# Substitutions in a minibinder against a DUF3888 protein

The target is a DUF3888 domain-containing protein from Bacillaceae.

Target sequence: MLTKKLLLLFFGMSLIAGIDSAESKVSQAAVTAKPLEDLSIYFLTPYITKSVLNYYGEKSGSQWWKAKIINVKNLEQGSYYHFLVTVQVETFQGAHNPPYAKDVMTFHIKNDRITLIRYQHYKEKSSPSPRSQSRH

Starting binder: MNIKDQFDLLDMLIRMLKNIVEKDKDKNGDDDDDDKAFIKELKKMLKEAKKNPNDPSVMKKLLERLMKILGKFKKRKDADQ

The two are predicted to dock like this:
């Protein structure tokens, strides 16, 4: 949790399992798409979490899940490590009200430097429980 | 995600890993050389995969190699703890 090695460790287990299960010849680009998406989201996880908390407020208890990459853009040619990666997540507060927003984040990535450049919030229908904000 | 997006993500990840490997070194010359060789191999395999975009075998091997370097970091962390 405190180091990048811990984050790499967690993701490596999930990604290895994905490759073993996807040995089909039918859709060959699809064989590598999910493991590669998972690995990319793994590297973005601290930045997604920070972006969500910054948007909702650090005391909101906001969390996210179901991240997916919806756009990838290579900005340069030549010595090429400027990228825009757009990630969509579902956000929620607490365990009993998922999901209640789809949020879209665009990150600028240069080697290991990652900066949020756009945050788009798409509110979903309200939670059925009005007391989800606070238990008391 | 189309094959072009996958090539761009791979290029991004290989560069991120190179930077992490270089910063994460604490100095075993042998480990340093092995990690640098893996990164160089990943770059070569990506270049080859781009030449044959309809052949998944190079892409699958590239991902397998990428997972091996991540697994190496996992084993090193377990040994340190």
């Amino acid at each position: 949790m405190l180091t990048k090695k811990l984050l790499l460790l967690f993701f490596g287990m999930s990604l290895i399992a994905g490759i073993d299960s996807a040995e089909s010849k039918v859709s060959q680009a699809a064989v590598t798409a999910k493991p590669l998406e998972d690995l990319s989201i793994y590297f973005l996880t601290p930045y997604i979490t920070k972006s969500v908390l910054n948007y909702y407020g650090e005391k909101s208890g906001s969390q996210w899940w179901k991240a997916k990459i919806i756009n990838v853009k290579n900005l340069e040619q030549g010595s090429y490590y400027h990228f825009l990666v757009t990630v969509q997540v579902e956000t929620f507060q607490g365990a009993h009200n998922p999901p209640y927003a789809k949020d879209v984040m665009t990150f600028h990535i240069k080697n290991d430097r990652i900066t949020l450049i756009r945050y788009q919030h798409y509110k979903e229908k309200s939670s059925p429980s009005p007391r989800s904000q606070s238990r008391h | 995600m189309n094959i072009k997006d996958q090539f761009d993500l791979l290029d991004m990840l290989i560069r991120m890993l190179k930077n992490i490997v270089e910063k994460d070194k604490d100095k075993n010359g042998d480990d340093d050389d092995d990690d640098k060789a893996f990164i160089k191999e990943l770059k070569k395999m990506l270049k080859e995969a781009k030449k044959n975009p309809n052949d998944p075998s190079v892409m699958k091997k590239l991902l397998e190699r990428l997972m091996k370097i991540l697994g190496k970091f996992k084993k090193r962390k377990d040994a340190d703890q």

All structures and binding effects described here come from computation, and none has been measured.

## Mutant 1

Does D8T/S57A compromise the starting binder's recognition of the target?

Prediction: No, recognition is about the same. In binder helix 1, D8 only grazes target V72, N74 and F83, while threonine packs against them, to no evident advantage. Position 57, in helix 3, has no lasting target contact as serine or alanine. The starting binder remains the working design.

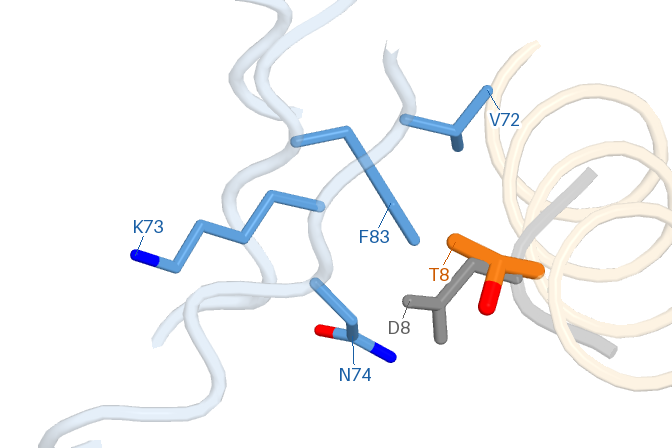
D8T near target V72, N74 and F83, with the old side chain gray, the new one orange and target residues blue. In every panel, a dashed line is a polar contact in that particular model; the text goes by what most predictions agree on, which may be fewer bonds.

## Mutant 2

Is Q6M/L10I a gain, a loss or neutral for binding?

Prediction: A loss. In helix 1, Q6 hydrogen-bonds to target T32 and the backbone of A29. Methionine occupies the same patch but has no amide to make those bonds, a likely cost. Position 10 touches target L36 as either leucine or isoleucine. Neither substitution is kept.

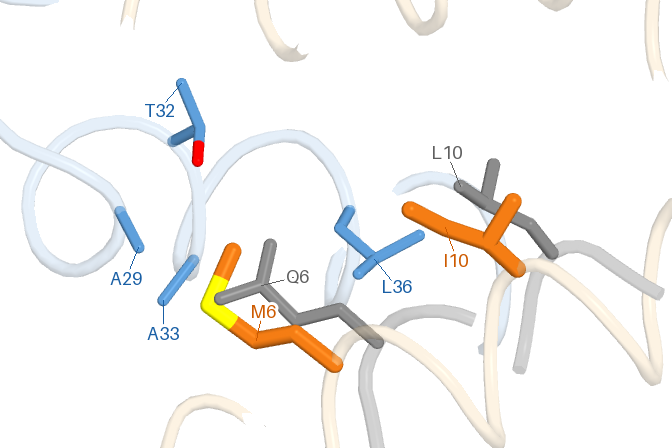
Q6M/L10I with target A29, T32, A33 and L36.

## Mutant 3

Is binding gained or reduced with S57A/L63F?

Prediction: Gained. In helix 3, L63 lies against target T32 and L36, whereas phenylalanine meets P35 and L36. Binder N19 also gains a hydrogen bond to target N111. Position 57 stays off the interface, so the likelier contributor is the ring, which suits a nonpolar surface. This becomes the working design.

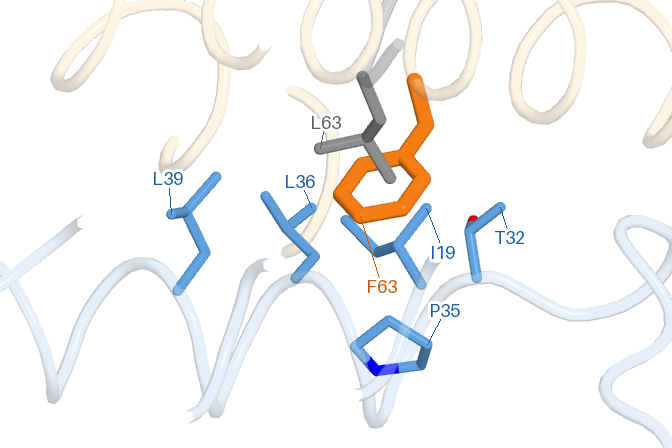
L63F with target T32, P35, L36 and L39.

## Mutant 4

Does M1H/L70F make the binder less effective at binding the target?

Prediction: Yes, far less effective, and no reliable pose emerges. In the working design, terminal M1 rests on target A33 and E37, and L70 in helix 3 on target F11 and L39. Histidine is more polar and phenylalanine bulkier than the residues they replace, but the cause is unresolved. The working design stands.

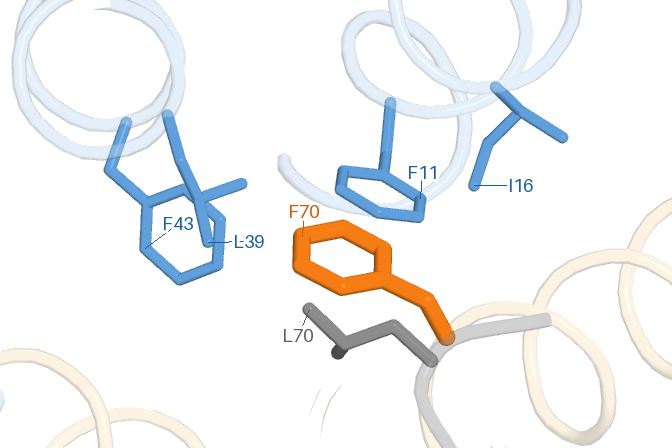
L70F overlaid on the earlier pose, near target F11, I16, L39 and F43.

## Mutant 5

Does R15E/D24Q compromise recognition of the target?

Prediction: Yes, recognition is compromised. Both sites are in helix 1. R15 brushes target F83 and N111, while glutamate lies against Y81. Neutralizing D24 removes its salt bridge to target K4. The binder shifts, D8 loses its hydrogen bond to target N74, and N19 now bonds to target N111 through that residue's backbone. Either charge change could be responsible, and both are dropped.

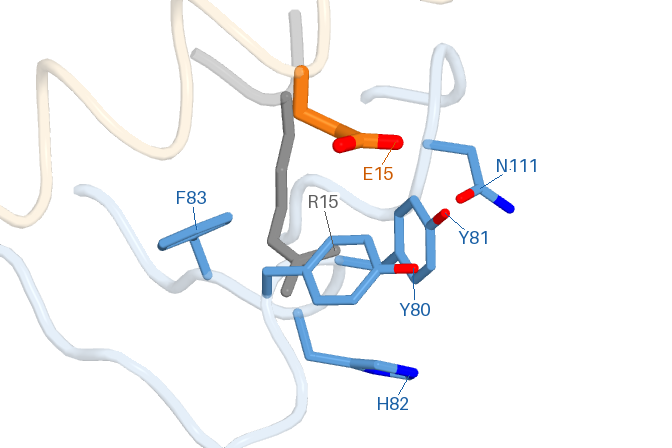
R15E with target Y80, Y81, F83 and N111.

## Mutant 6

For binding, does L10A/L70I count as gain, loss or neutral?

Prediction: Loss. Alanine at position 10 scarcely reaches target L36, and isoleucine at 70 keeps target L39 but trades F11 for F10. Binder M16 and L17 lose target I114 and F43, respectively, and the bond from D8 to target N74 disappears. Thinner hydrophobic packing is a plausible cause. The working design is unchanged.

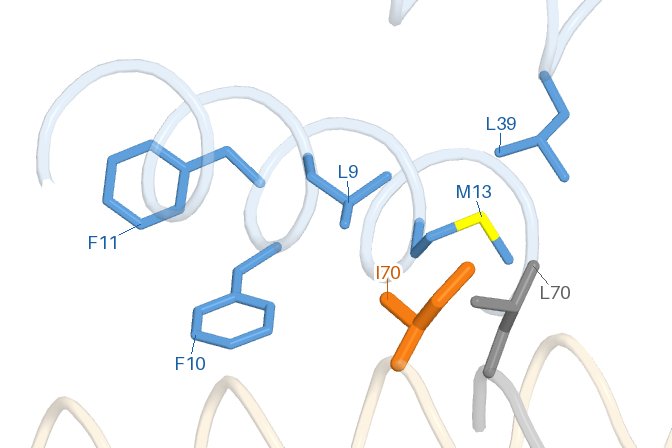
L70I with target F10, F11 and L39.

## Mutant 7

Is binding gained or reduced with K23W/M67K?

Prediction: Greatly reduced. K23 in helix 1 forms a salt bridge with target D112, which tryptophan gives up for contact with K4. In helix 3, M67 touches target F11, while lysine brings a charge beside nonpolar I19. Both exchanges look chemically unfavorable, and the binder's contact with target I114 and hydrogen bond to N111 also vanish. Neither is kept.

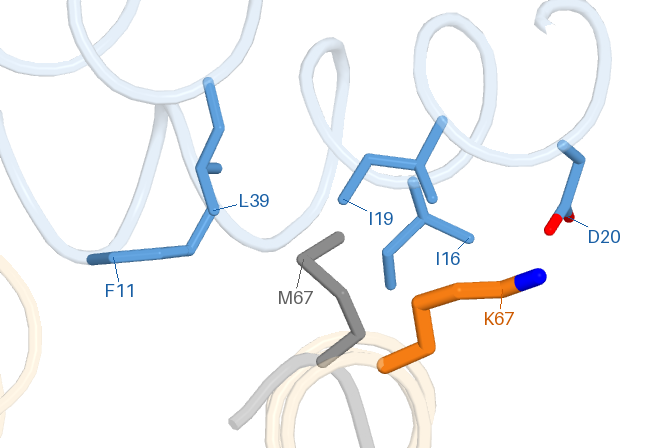
M67K with target F11, I16, I19 and D20.

## Mutant 8

Does Q6M/K60A leave the binder less effective at binding?

Prediction: Yes, much less effective. Methionine again forfeits the hydrogen bond from Q6 to target T32, and also loses A33. Alanine removes the faint contact between K60, in helix 3, and target T32. Farther away, the contact with target I114 and the hydrogen bond to N111 go. Q6M appears in two weaker mutants, which casts suspicion on it without isolating it. The working design stays.

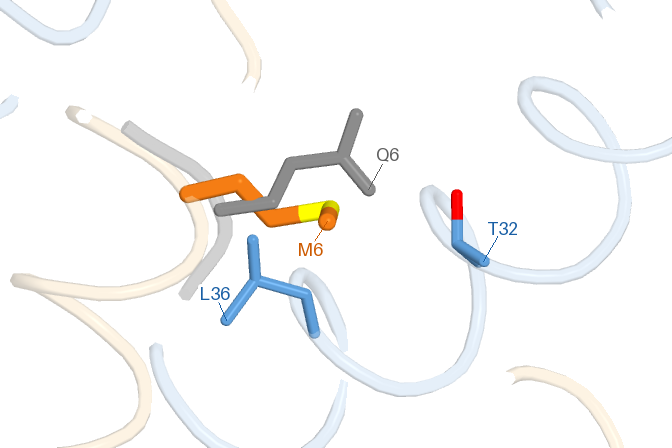
Q6M with target T32 and L36, the old binder overlaid on the new pose.

## Mutant 9

Does L10N/D11E compromise recognition of the target?

Prediction: Yes, severely, and the binder cannot be placed with confidence. In the working design, L10 packs against target L36 and D11 against target F83. Asparagine would put a polar amide at a hydrophobic contact, and glutamate would extend a negative charge near an aromatic ring. Either could be costly, and both are discarded.

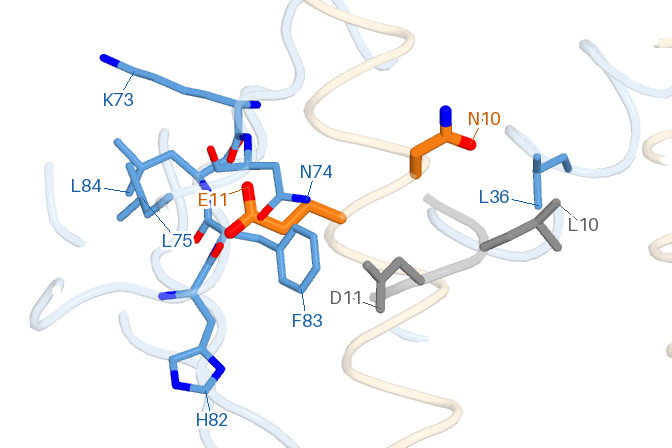
L10N/D11E overlaid on the earlier pose, near target L36, N74 and F83.

## Mutant 10

Is D5E/F63W a gain, a loss or neutral for binding?

Prediction: A gain. Position 5, in helix 1, touches target V72 with either acid. Tryptophan keeps the contacts of F63 with target P35 and L36 and adds I16, T32 and L39, while binder M59 gains L36. This broader coverage probably outweighs the loss of the hydrogen bond to target N111 and of packing by binder L17 on F43 and L70 on L39. This is the new working design.

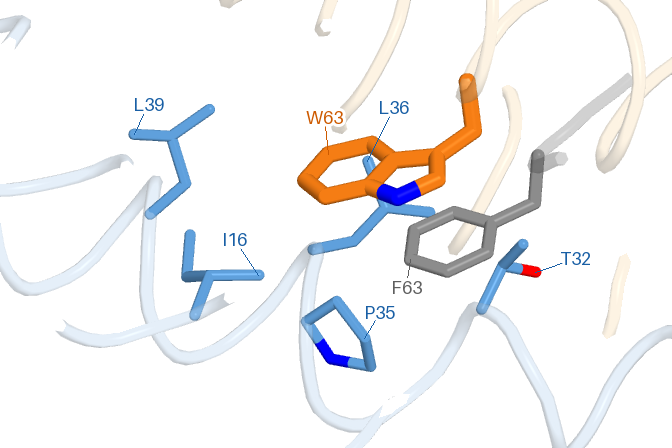
F63W with target I16, T32, P35, L36 and L39.

## Mutant 11

Is binding gained or reduced with M59V/W63L?

Prediction: Sharply reduced. Both helix 3 side chains shrink. Valine keeps target T32 but loses L36, and leucine gives up target I16, P35 and L39. The pose shifts, and binder L66 and L70 reach target L39, apparently without compensating. The result fits a preference for a large ring at 63, though M59V may contribute. The working design is retained.

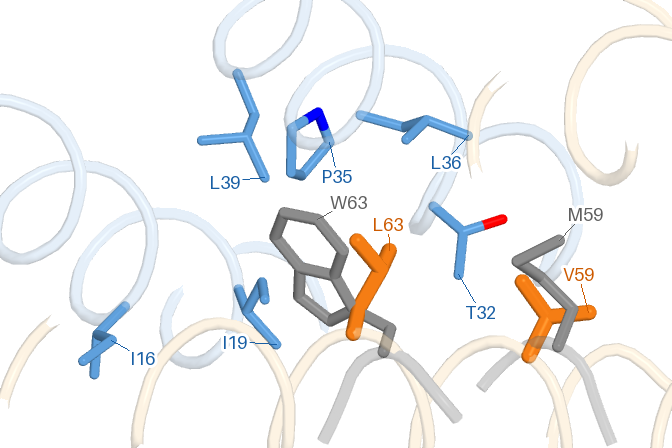
M59V/W63L with target I16, T32, P35, L36 and L39.

## Mutant 12

Does E5W/Q6L render the binder less effective at binding the target?

Prediction: Yes, far less effective, with no dependable pose. Tryptophan adds bulk where E5 meets target V72. Leucine cannot make the hydrogen bonds of Q6 to target A29 and T32, a shortcoming it shares with methionine that may explain part of the drop. Neither substitution goes forward.

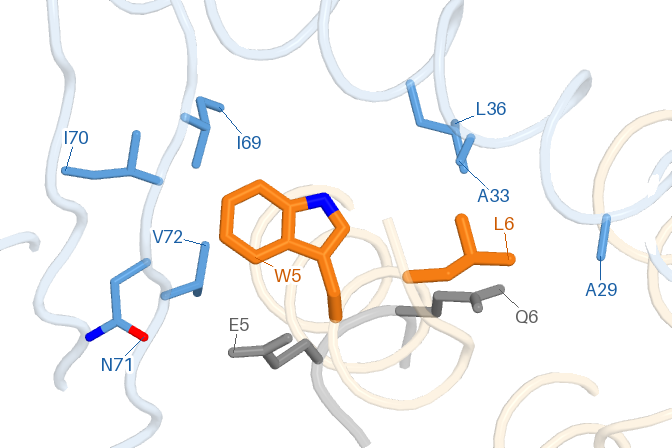
E5W/Q6L with target A29, A33, L36 and V72.

## Mutant 13

Does R15I/K77V compromise recognition of the target?

Prediction: Yes, greatly. R15 lies against target Y81, while isoleucine meets F83 and N111 instead. Valine loses the contact between K77, in helix 3, and target L7. The binder moves, breaking the salt bridge from K23 to target D112. Both replacements are short, branched and less suited to helices, which may matter alongside the lost contacts. The working design stands.

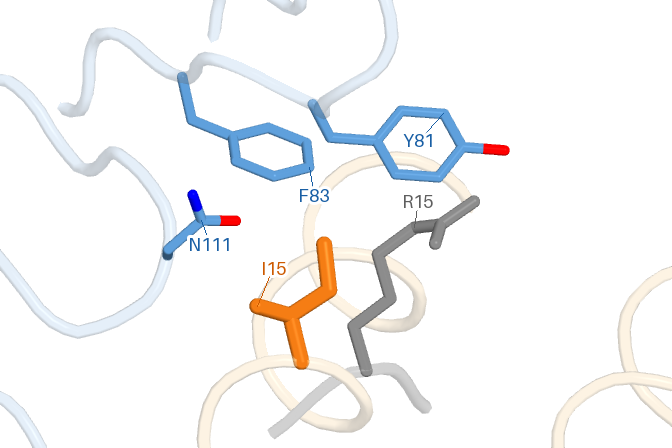
R15I with target Y81, F83 and N111.

## Mutant 14

For binding, does E5K/D24R count as gain, loss or neutral?

Prediction: A large loss. Lysine keeps target V72 and adds a hydrogen bond to N71, while position 24 has no steady contact before or after. The pose shifts, however, separating binder D8 from target N74 and binder M16 from target N111. The two charge reversals may disturb the placement of helix 1 by more than the new bond repays. Both are dropped.

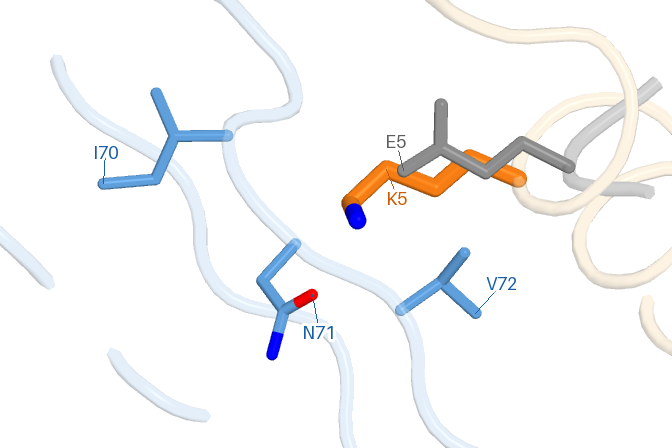
E5K with target I70, N71 and V72.

## Mutant 15

Is binding gained or reduced with I3F/L13Q?

Prediction: Much reduced. Near the start of helix 1, phenylalanine loses the contact of I3 with target A29. Glutamine stays against target L39 and F43, as L13 does, and hydrogen-bonds to S40, but burying its amide among nonpolar residues may cost more than that bond returns. Binder Q6 and M59 also lose target L36. The working design is unchanged.

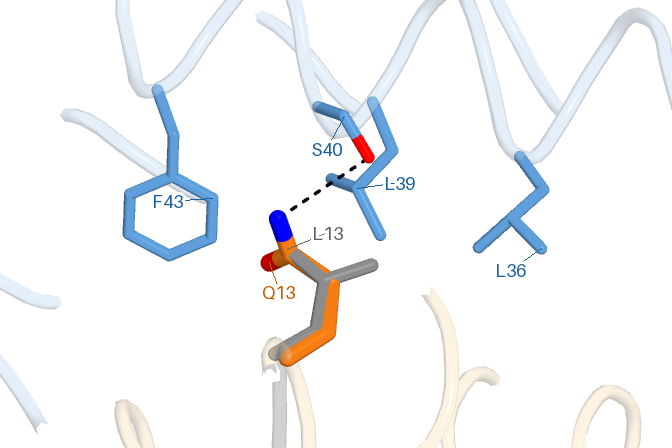
L13Q with target L36, L39, S40 and F43.

## Mutant 16

Does E5D/D11A make the binder less effective at binding?

Prediction: No, more effective. Position 5 returns to aspartate and still touches target V72. D11 lies against target F83, whereas alanine meets Y80 in a shifted pose. Binder F7 also reaches that tyrosine, and R15 hydrogen-bonds to the backbone of target S79 and Y80, although M16 loses target N111 and M59 loses L36. Removing the charge at 11 plausibly lets this target loop nestle against helix 1. This becomes the working design.

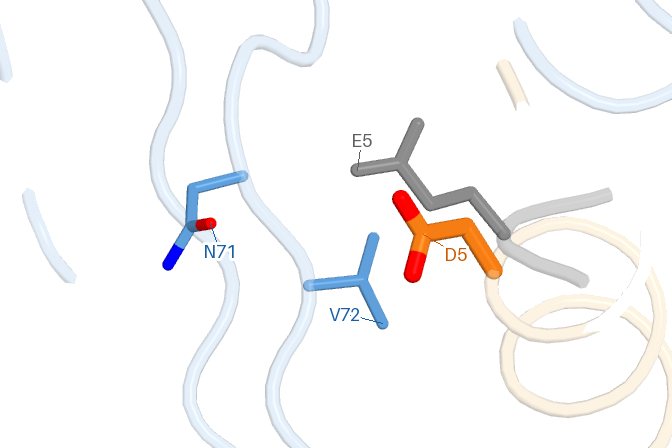
E5D with target N71 and V72.

## Mutant 17

Does I20N/K50R compromise recognition of the target?

Prediction: Yes, severely, and no trustworthy pose is found. In the working design, I20 in helix 1 packs against target F43, and K50 in helix 2 against target S79 and Y80. Arginine preserves the charge, so exchanging hydrophobic isoleucine for polar asparagine is the likelier culprit. Neither is kept.

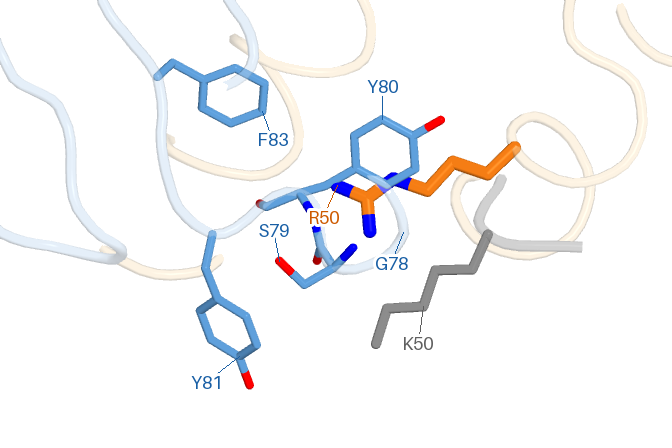
K50R overlaid on the earlier pose, near target S79, Y80 and Y81.

## Mutant 18

Is L13I/P53V a gain, a loss or neutral for binding?

Prediction: A loss. Isoleucine touches the same target residues as L13, namely L39, S40 and F43, and loop position 53 only skims target Y80 either way. Binder W63 gains target T32, while L70 loses target F11. These small differences do not clearly explain the result. The working design stays.

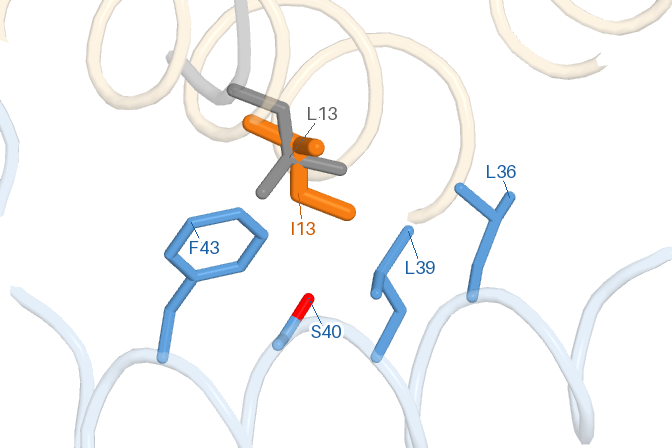
L13I with target L36, L39, S40 and F43.

## The resulting design

The best design overall is mutant 16, which differs from the start by D11A/S57A/L63W. It is predicted to bind far better than the starting binder, with a confidently modelled interface.

Final binder: MNIKDQFDLLAMLIRMLKNIVEKDKDKNGDDDDDDKAFIKELKKMLKEAKKNPNDPAVMKKLWERLMKILGKFKKRKDADQ

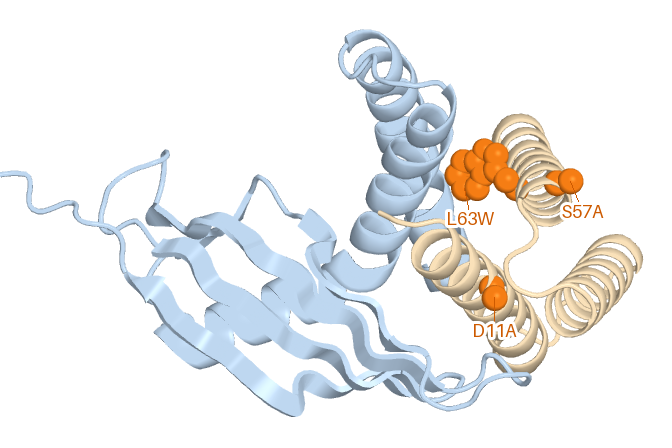
The final complex, with the target pale blue, the binder pale orange and side chains that differ from the start as orange spheres.

## What the predictions favor

Because the substitutions come in pairs, preferences at single positions are inferences. The predictions favor a hydrophobic face on binder helix 1: L9 and L10 against target L36, M12 against target F83 and I109, and L13, M16 and I20 around target F43. In helix 3, they favor a large aromatic at 63, best of all tryptophan, over target P35, L36 and L39, with leucine kept at 70.

Toward the target's Y80 loop, they favor a small, uncharged residue at binder position 11, with F7 against the tyrosine and R15 bonding to the loop's backbone. Binder D8, N19 and K23 supply polar links to target N74, N111 and D112, respectively. An acid at 5 and glutamine at 6 are worth keeping, although Q6 shows only packing contacts in the final model.

The predictions argue against polar residues at binder positions 10, 13 and 20, nonpolar replacements for Q6, a smaller side chain at 63, and giving up R15 or K23. An added hydrogen bond is not enough in itself, since mutants that gain one at position 5 or 13 are still expected to bind far worse.